Engineer: The target is a YadA-like family protein from Variovorax, with this sequence: MAAGSADSDATNVAQLKAVSAAAKASSVQYATNPDGSVNYNQITLGTETSGPTRISNVAPGVLPGDAVNLGQLQQVQKQVGDVARIAYSGSAMAFAMSGTYLPTLYPGEKTIGIGMGSYKGYSAVALTFKALSDDGKISWGAGLSSTGKEWGVNAGIGWKWK

The starting binder is an 80-residue minibinder: DDDFVFKGDKLTEDDLKAIIKKKAGIEDVTATSTPPVKNDDGEWVVAVFARNKDGYYFQMFLFDKDGKPVLLFNMFFPAN

Structure prediction before any mutation:
């Protein structure tokens, strides 16, 4: 059958195959199952020889089934970093308050210590205060710590009896 | 004006006395501090214990990005 050339002409199998091949070569398509049917659950971009394909101009995902773009991933990475900074700073401040090695406290005395601490590259300084009652049976204290950006406090009271 | 600039090395007692006088107005102190520690912005922090005839002072200083001291906290207990 000769190839059609006018709009009212019939097409032949060769013309149909050429149109199909051209459309397939420039399109994104669903995968094909081994039986030749369409696999609507898979798309493969590019070829083994062309390598991976970049998808650009992707809107931020909203629904659970949406793709995420790089901007959304970078936002998560920043949030993870911020959480880590706050957590490690908190630990460093706790170590700093523990690092205020106070002298022996006798009844009626007050003592203050300064100290520092570090955890995972985060460092802090601290001030702690402790007092012992005149009869030596009640102690109380407070601590203040800082990294210069974060602040932490503690306080406590203790009783001794016989 | 003597503007102290911390360069990330040692803080001497004389350095502390100067900083305390300039930033808190407290004179004639003896002073000691923690070693300076660097935060994640590259600024240094110290805790300071100072005393004079009037009492006891417990302070925290930040050294900003230019190395200039900032008084973060000061607590005073009178001598008696």
């Amino acid at each position: 059958m000769a190839a059609g050339s006018a709009d009212s002409d019939a097409t032949n199998v060769a013309q149909l195959k050429a149109v199909s091949a051209a459309a397939k070569a420039s399109s994104v398509q669903y995968a094909t199952n081994p039986d030749g049917s369409v696999n609507y659950n898979q798309i493969t971009l590019g070829t083994e020889t062309s390598g991976p394909t970049r998808i650009s101009n992707v809107a931020p995902g909203v629904l659970p089934g949406d793709a995420v773009n790089l901007g959304q991933l970078q936002q998560v990475q920043k949030q993870v970093g911020d959480v880590a900074r706050i957590a490690y700073s908190g630990s460093a401040m706790a170590f700093a308050m523990s690092g205020t090695y106070l002298p022996t406290l006798y009844p009626g005395e007050k003592t203050i210590g300064i100290g520092m601490g570090s955890y995972k590259g985060y460092s802090a300084v601290a001030l702690t205060f402790k007092a012992l009652s005149d009869d030596g049976k009640i102690s109380w204290g407070a601590g203040l710590s800082s990294t210069g950006k974060e602040w932490g406090v503690n306080a406590g009271i203790g009783w001794k009896w016989k | 004006d003597d503007d102290f600039v911390f360069k990330g090395d040692k803080l001497t007692e004389d350095d502390l006395k100067a900083i305390i006088k300039k930033k808190a107005g407290i004179e004639d102190v003896t002073a000691t501090s923690t070693p300076p520690v660097k935060n994640d912005d590259g600024e240094w922090v110290v805790a300071v214990f100072a005393r004079n005839k009037d009492g006891y002072y417990f302070q925290m200083f930040l050294f900003d990005k230019d190395g200039k001291p900032v008084l973060l906290f000061n607590m005073f207990f009178p001598a008696n």

Analyst: All structures and binding effects here are computed, and would need experiments to confirm them.

Engineer: Is predicted binding preserved, improved, or reduced following the binder edit F49->D?

Analyst: Greatly reduced. F49, on the binder's third strand, only grazes target I114, and with aspartate there is no reliable bound structure. A charge beside that nonpolar side chain would probably give up water and get nothing in return. The starting design remains the parent sequence.

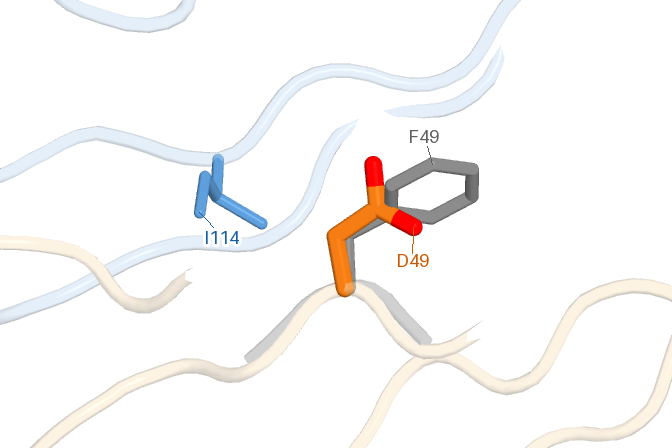
F49->D overlaid on the parent's pose near target I114, with the old side chain gray, the new one orange and target residues blue. Throughout, dashed lines are the polar contacts of just the one model drawn; the text follows the consensus of the predictions, so the two can differ.

Engineer: Is M60->R predicted to be a gain-of-affinity edit?

Analyst: No, predicted affinity falls sharply. M60, on the binder's fourth strand, lies against a largely hydrophobic patch formed by target V125, A126, L127, L144, S145 and W151. The arginine variant cannot be placed with confidence. Both side chains are long and flexible, but arginine ends in a charge that this patch seems unable to accommodate.

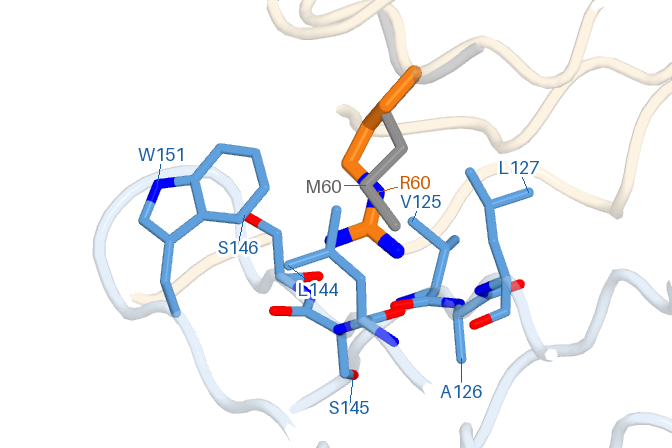
M60->R overlaid on the parent's pose, with target V125, L127, L144 and W151.

Engineer: What's the likely effect of S33->Y?

Analyst: A large predicted loss in binding. S33, on the binder's first strand, just brushes target I114, and the tyrosine variant has no convincing pose. So slight a contact explains little, though the ring may be too bulky for the space.

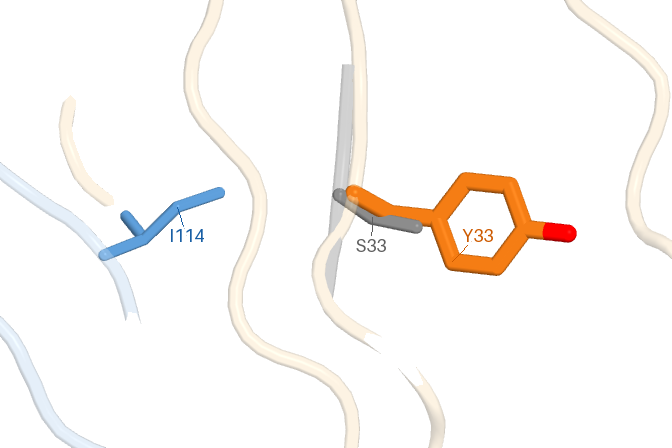
S33->Y overlaid on the parent's pose beside target I114.

Engineer: What is the expected affinity change for the F73->W variant?

Analyst: None to speak of. F73, on the binder's fifth strand, rests against target L127 and L144. Tryptophan keeps the L144 contact and loses L127. Its larger ring may supply comparable hydrophobic cover, but with no advantage the edit is not carried forward.

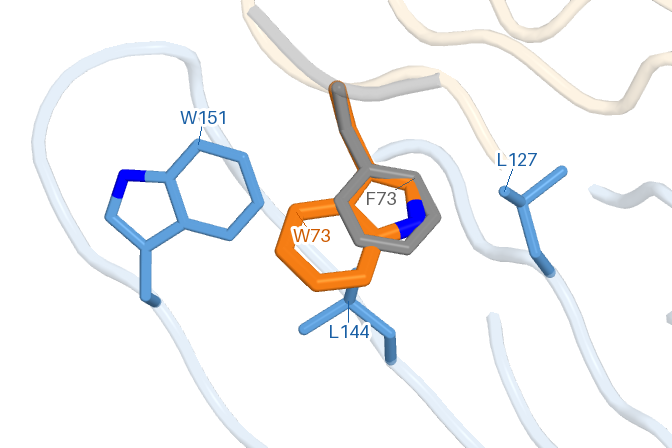
F73->W with target L127, L144 and W151.

Engineer: Does D41->K leave predicted binding unchanged?

Analyst: No, it goes down steeply. D41 sits in a binder loop and forms a salt bridge with target K149. With lysine there, no dependable complex emerges. Reversing the charge presumably turns an attraction into a repulsion.

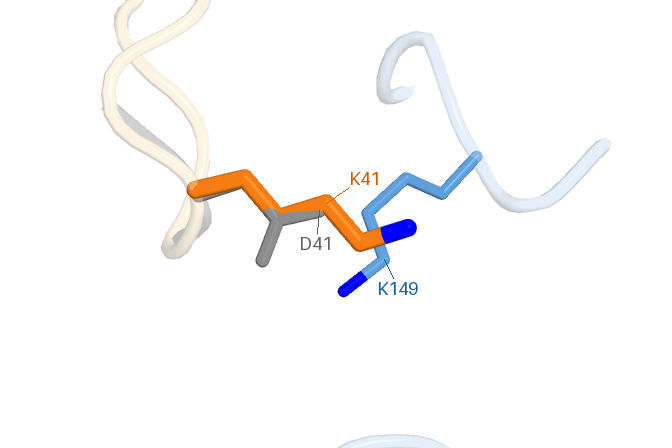
D41->K overlaid on the parent's pose beside target K149.

Engineer: Following V45->Q, is modelled binding preserved, improved, or reduced?

Analyst: Reduced. V45, on the binder's third strand, makes a nonpolar contact with target V125, while the glutamine variant's placement is uncertain. Valine is compact and well suited to strands, so a longer side chain with a polar tip is plausibly a poorer match.

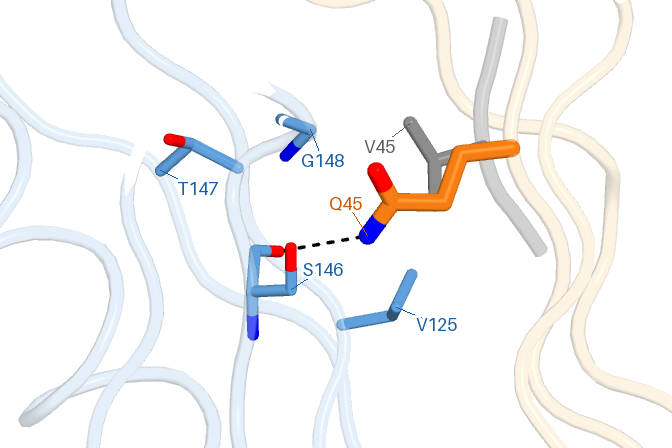
V45->Q with target V125, S146, T147 and G148.

Engineer: Is L62->V expected to gain affinity?

Analyst: No, predicted affinity is about the same. On the binder's fourth strand, leucine and valine alike only skim target G148. Elsewhere, binder V37 loses contact with target A124 at no evident cost. Position 62 seems peripheral enough to tolerate the shorter side chain, and the parent sequence keeps leucine.

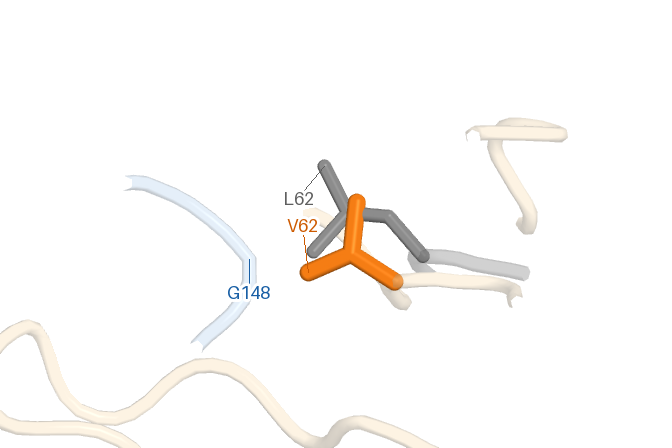
L62->V beside target G148.

Engineer: What is T34->W likely to do?

Analyst: It is predicted to weaken binding severely. T34, in a binder loop, fits against target I114, G115 and M116, and the tryptophan variant finds no trustworthy pose. Since glycine has no side chain, the threonine lies close to the target's backbone, where a large ring probably has no room.

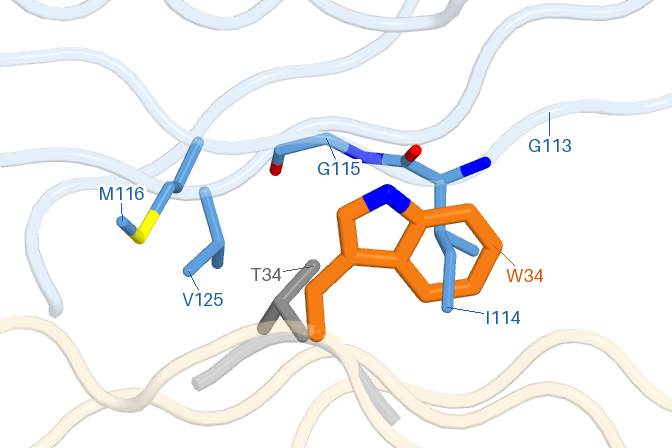
T34->W overlaid on the parent's pose, with target I114, G115, M116 and V125.

Engineer: What affinity change is expected for N39->T?

Analyst: A large decrease. N39, on the binder's second strand, hydrogen-bonds to the backbone of T147 in a target loop. With threonine, the bound arrangement is unresolved. Threonine can form hydrogen bonds too, but it is shorter and branches close to the main chain, so it may not reach.

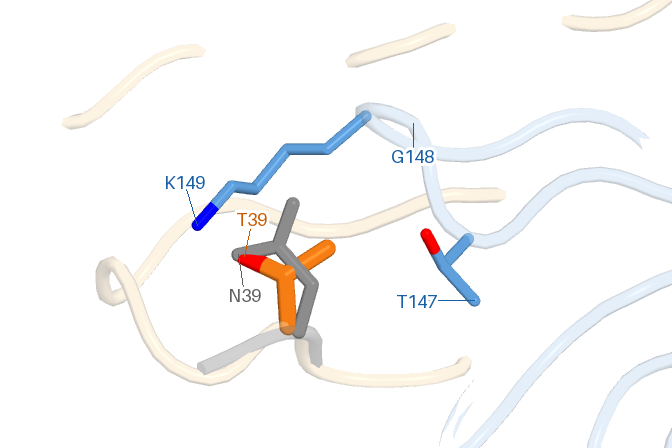
N39->T overlaid on the parent's pose, with target T147, G148 and K149.

Engineer: Does V37->L leave computed binding unchanged?

Analyst: No, it drops a long way. V37, also on the binder's second strand, nestles against target M116, S123 and A124, and the leucine variant settles into no clear complex. Both residues are hydrophobic, so shape is the probable cause. Leucine is longer and branches farther out, which could hold the two surfaces apart.

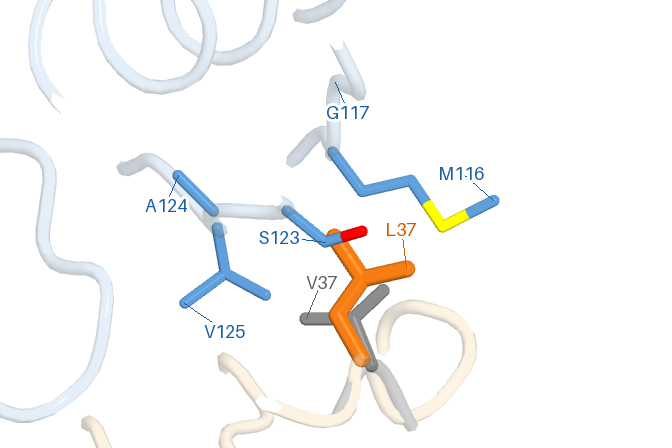
V37->L overlaid on the parent's pose, with target M116, S123, A124 and V125.

Engineer: Is predicted binding preserved, improved, or reduced after N39->H?

Analyst: Much reduced. The variant has no reliable pose in which to look for the hydrogen bond that asparagine makes to target T147. Histidine is polar and has more reach than threonine, so the two variants together suggest that the site depends on the particular geometry of asparagine's amide.

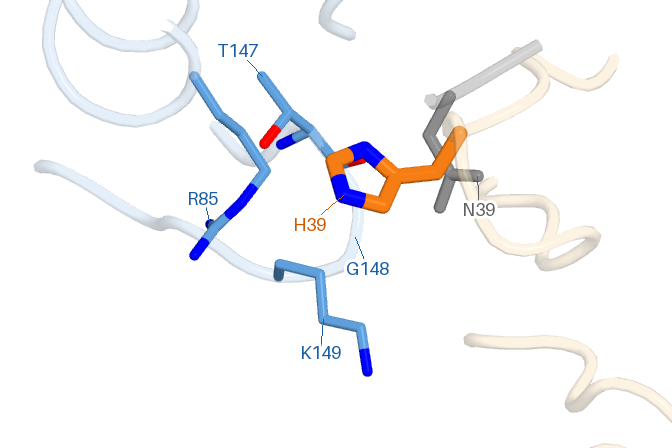
N39->H with target R85, T147, G148 and K149.

Engineer: Is V37->K a gain-of-affinity edit in the predictions?

Analyst: No, it lowers predicted affinity. Valine's fit against target M116, S123 and A124 gives way to an uncertain placement. Lysine, like leucine, is probably too long. Despite its charge it costs less than leucine, perhaps because a flexible chain can bend away, though the contacts cannot settle that.

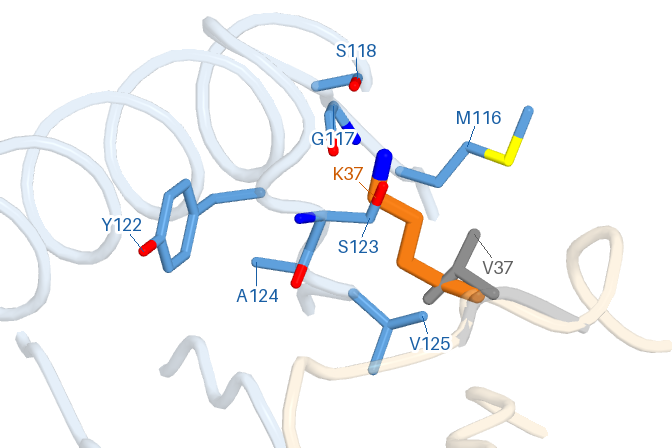
V37->K overlaid on the parent's pose, with target M116, Y122, S123 and A124.

Engineer: What's the likely effect of F49->I?

Analyst: A predicted gain in binding. Where phenylalanine hardly meets target I114, isoleucine sits against I112, G113 and I114. Other contacts appear too: binder T34 and V37 reach target V125, and binder Y56 meets target I112. Isoleucine is smaller, still hydrophobic and at home in a strand, so it may let the binder's sheet settle closer. This variant becomes the parent sequence.

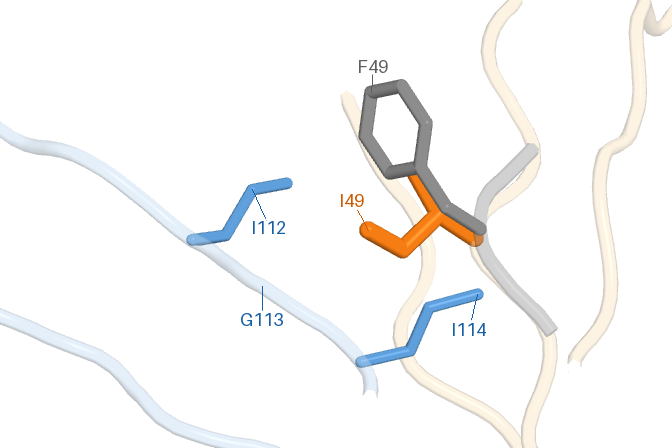
F49->I with target I112, G113 and I114.

Engineer: What is the expected affinity change when F58->P is added?

Analyst: An increase. In the parent sequence, F58 on the binder's fourth strand touches target I112, L127 and T128. Proline keeps only L127, while binder I49 loses target G113 and binder M60 loses target S146. The contacts therefore don't explain the gain. Proline usually disrupts strands, but its rigid ring might suit the backbone at this spot. The edit is carried forward, so the parent sequence now has F49->I/F58->P.

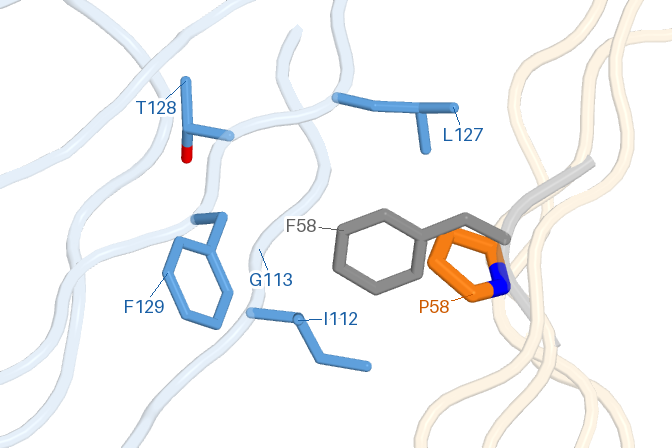
F58->P with target I112, L127, T128 and F129.

Engineer: Does I49->R leave modelled binding unchanged?

Analyst: No, it goes down. Isoleucine lies against target I112 and I114, whereas arginine makes only glancing contact with them. Binder D40 trades its hydrogen bond to target Y122 for a salt bridge with K149, and binder V37 picks up target M116, but these shifts evidently don't compensate. Taken with the aspartate variant, this suggests that the nonpolar surface facing position 49 suits neither charge. Isoleucine stays.

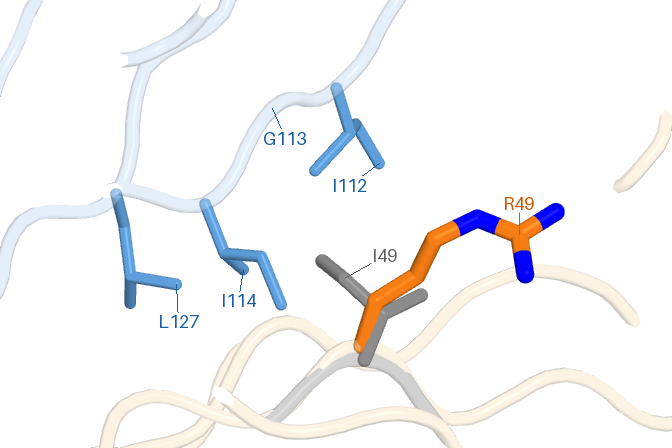
I49->R with target I112, G113, I114 and L127.

Engineer: With M60->Q, is predicted binding preserved, improved, or reduced?

Analyst: Heavily reduced. Methionine spans the patch around target V125, L127, L144 and W151. Glutamine keeps only the packing against L127, though it adds a hydrogen bond to the backbone of L144. Binder L72 also loses target W151. Glutamine is close to methionine in size, so polarity is the likely problem, as with arginine. A hydrogen bond appears to be poor compensation for broad hydrophobic contact.

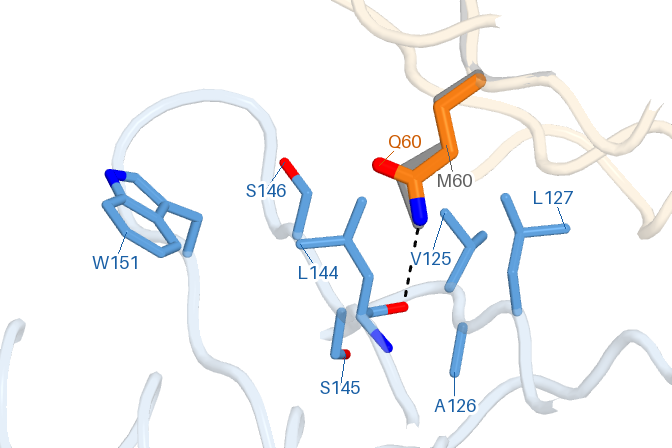
M60->Q with target V125, L127, L144 and W151.

Engineer: Is A47->Q predicted to raise affinity?

Analyst: No, predicted affinity is far lower. A47, on the binder's third strand, tucks among target I114, V125 and L127, and the glutamine variant yields no credible complex. The space probably fits little more than a methyl group, although this variant cannot separate the cost of size from that of polarity.

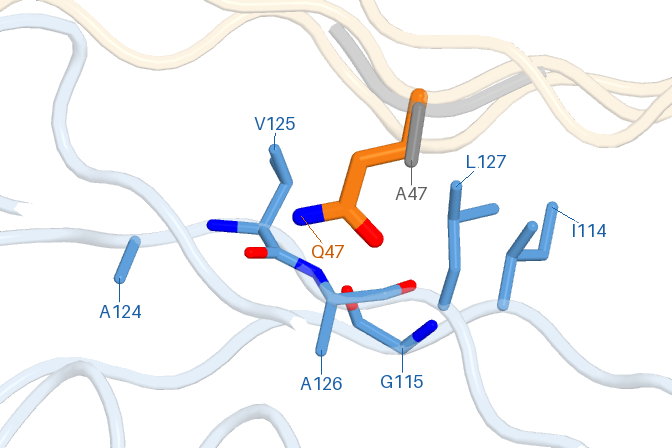
A47->Q overlaid on the parent's pose, with target I114, V125 and L127.

Engineer: Which design comes out best overall?

Analyst: The F49->I/F58->P variant, which is predicted to bind far better than the starting design and has a confidently modelled interface. Its sequence is: DDDFVFKGDKLTEDDLKAIIKKKAGIEDVTATSTPPVKNDDGEWVVAVIARNKDGYYPQMFLFDKDGKPVLLFNMFFPAN

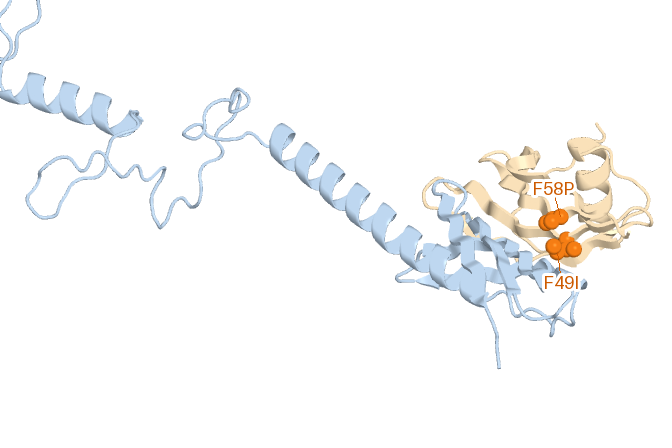
The final complex, with the target pale blue, the binder pale orange and the side chains of binder I49 and P58 as orange spheres.

Engineer: What does this target want from a binder?

Analyst: The predictions favor a closely fitting hydrophobic sheet laid across the target's strands. Binder position 60 needs a long nonpolar side chain such as methionine to cover target V125, L127, L144 and W151. Isoleucine is preferred at binder position 49, facing target I112 and I114, and proline over phenylalanine at 58, for reasons that remain unclear. Compact residues suit the close approaches made by binder T34, V37, V45 and A47, and serine is preferred to tyrosine at 33.

Beside that sheet, the predictions favor specific polar partners for a target loop: binder N39 for the backbone of target T147, and the negative charge of binder D41 for target K149. Binder positions 62 and 73 tolerate the hydrophobic swaps tried, without benefit. What to avoid is charge at 49, charge or polarity at 60, longer or bulkier side chains at the compact positions, substitutes for the amide at 39, and a positive charge at 41.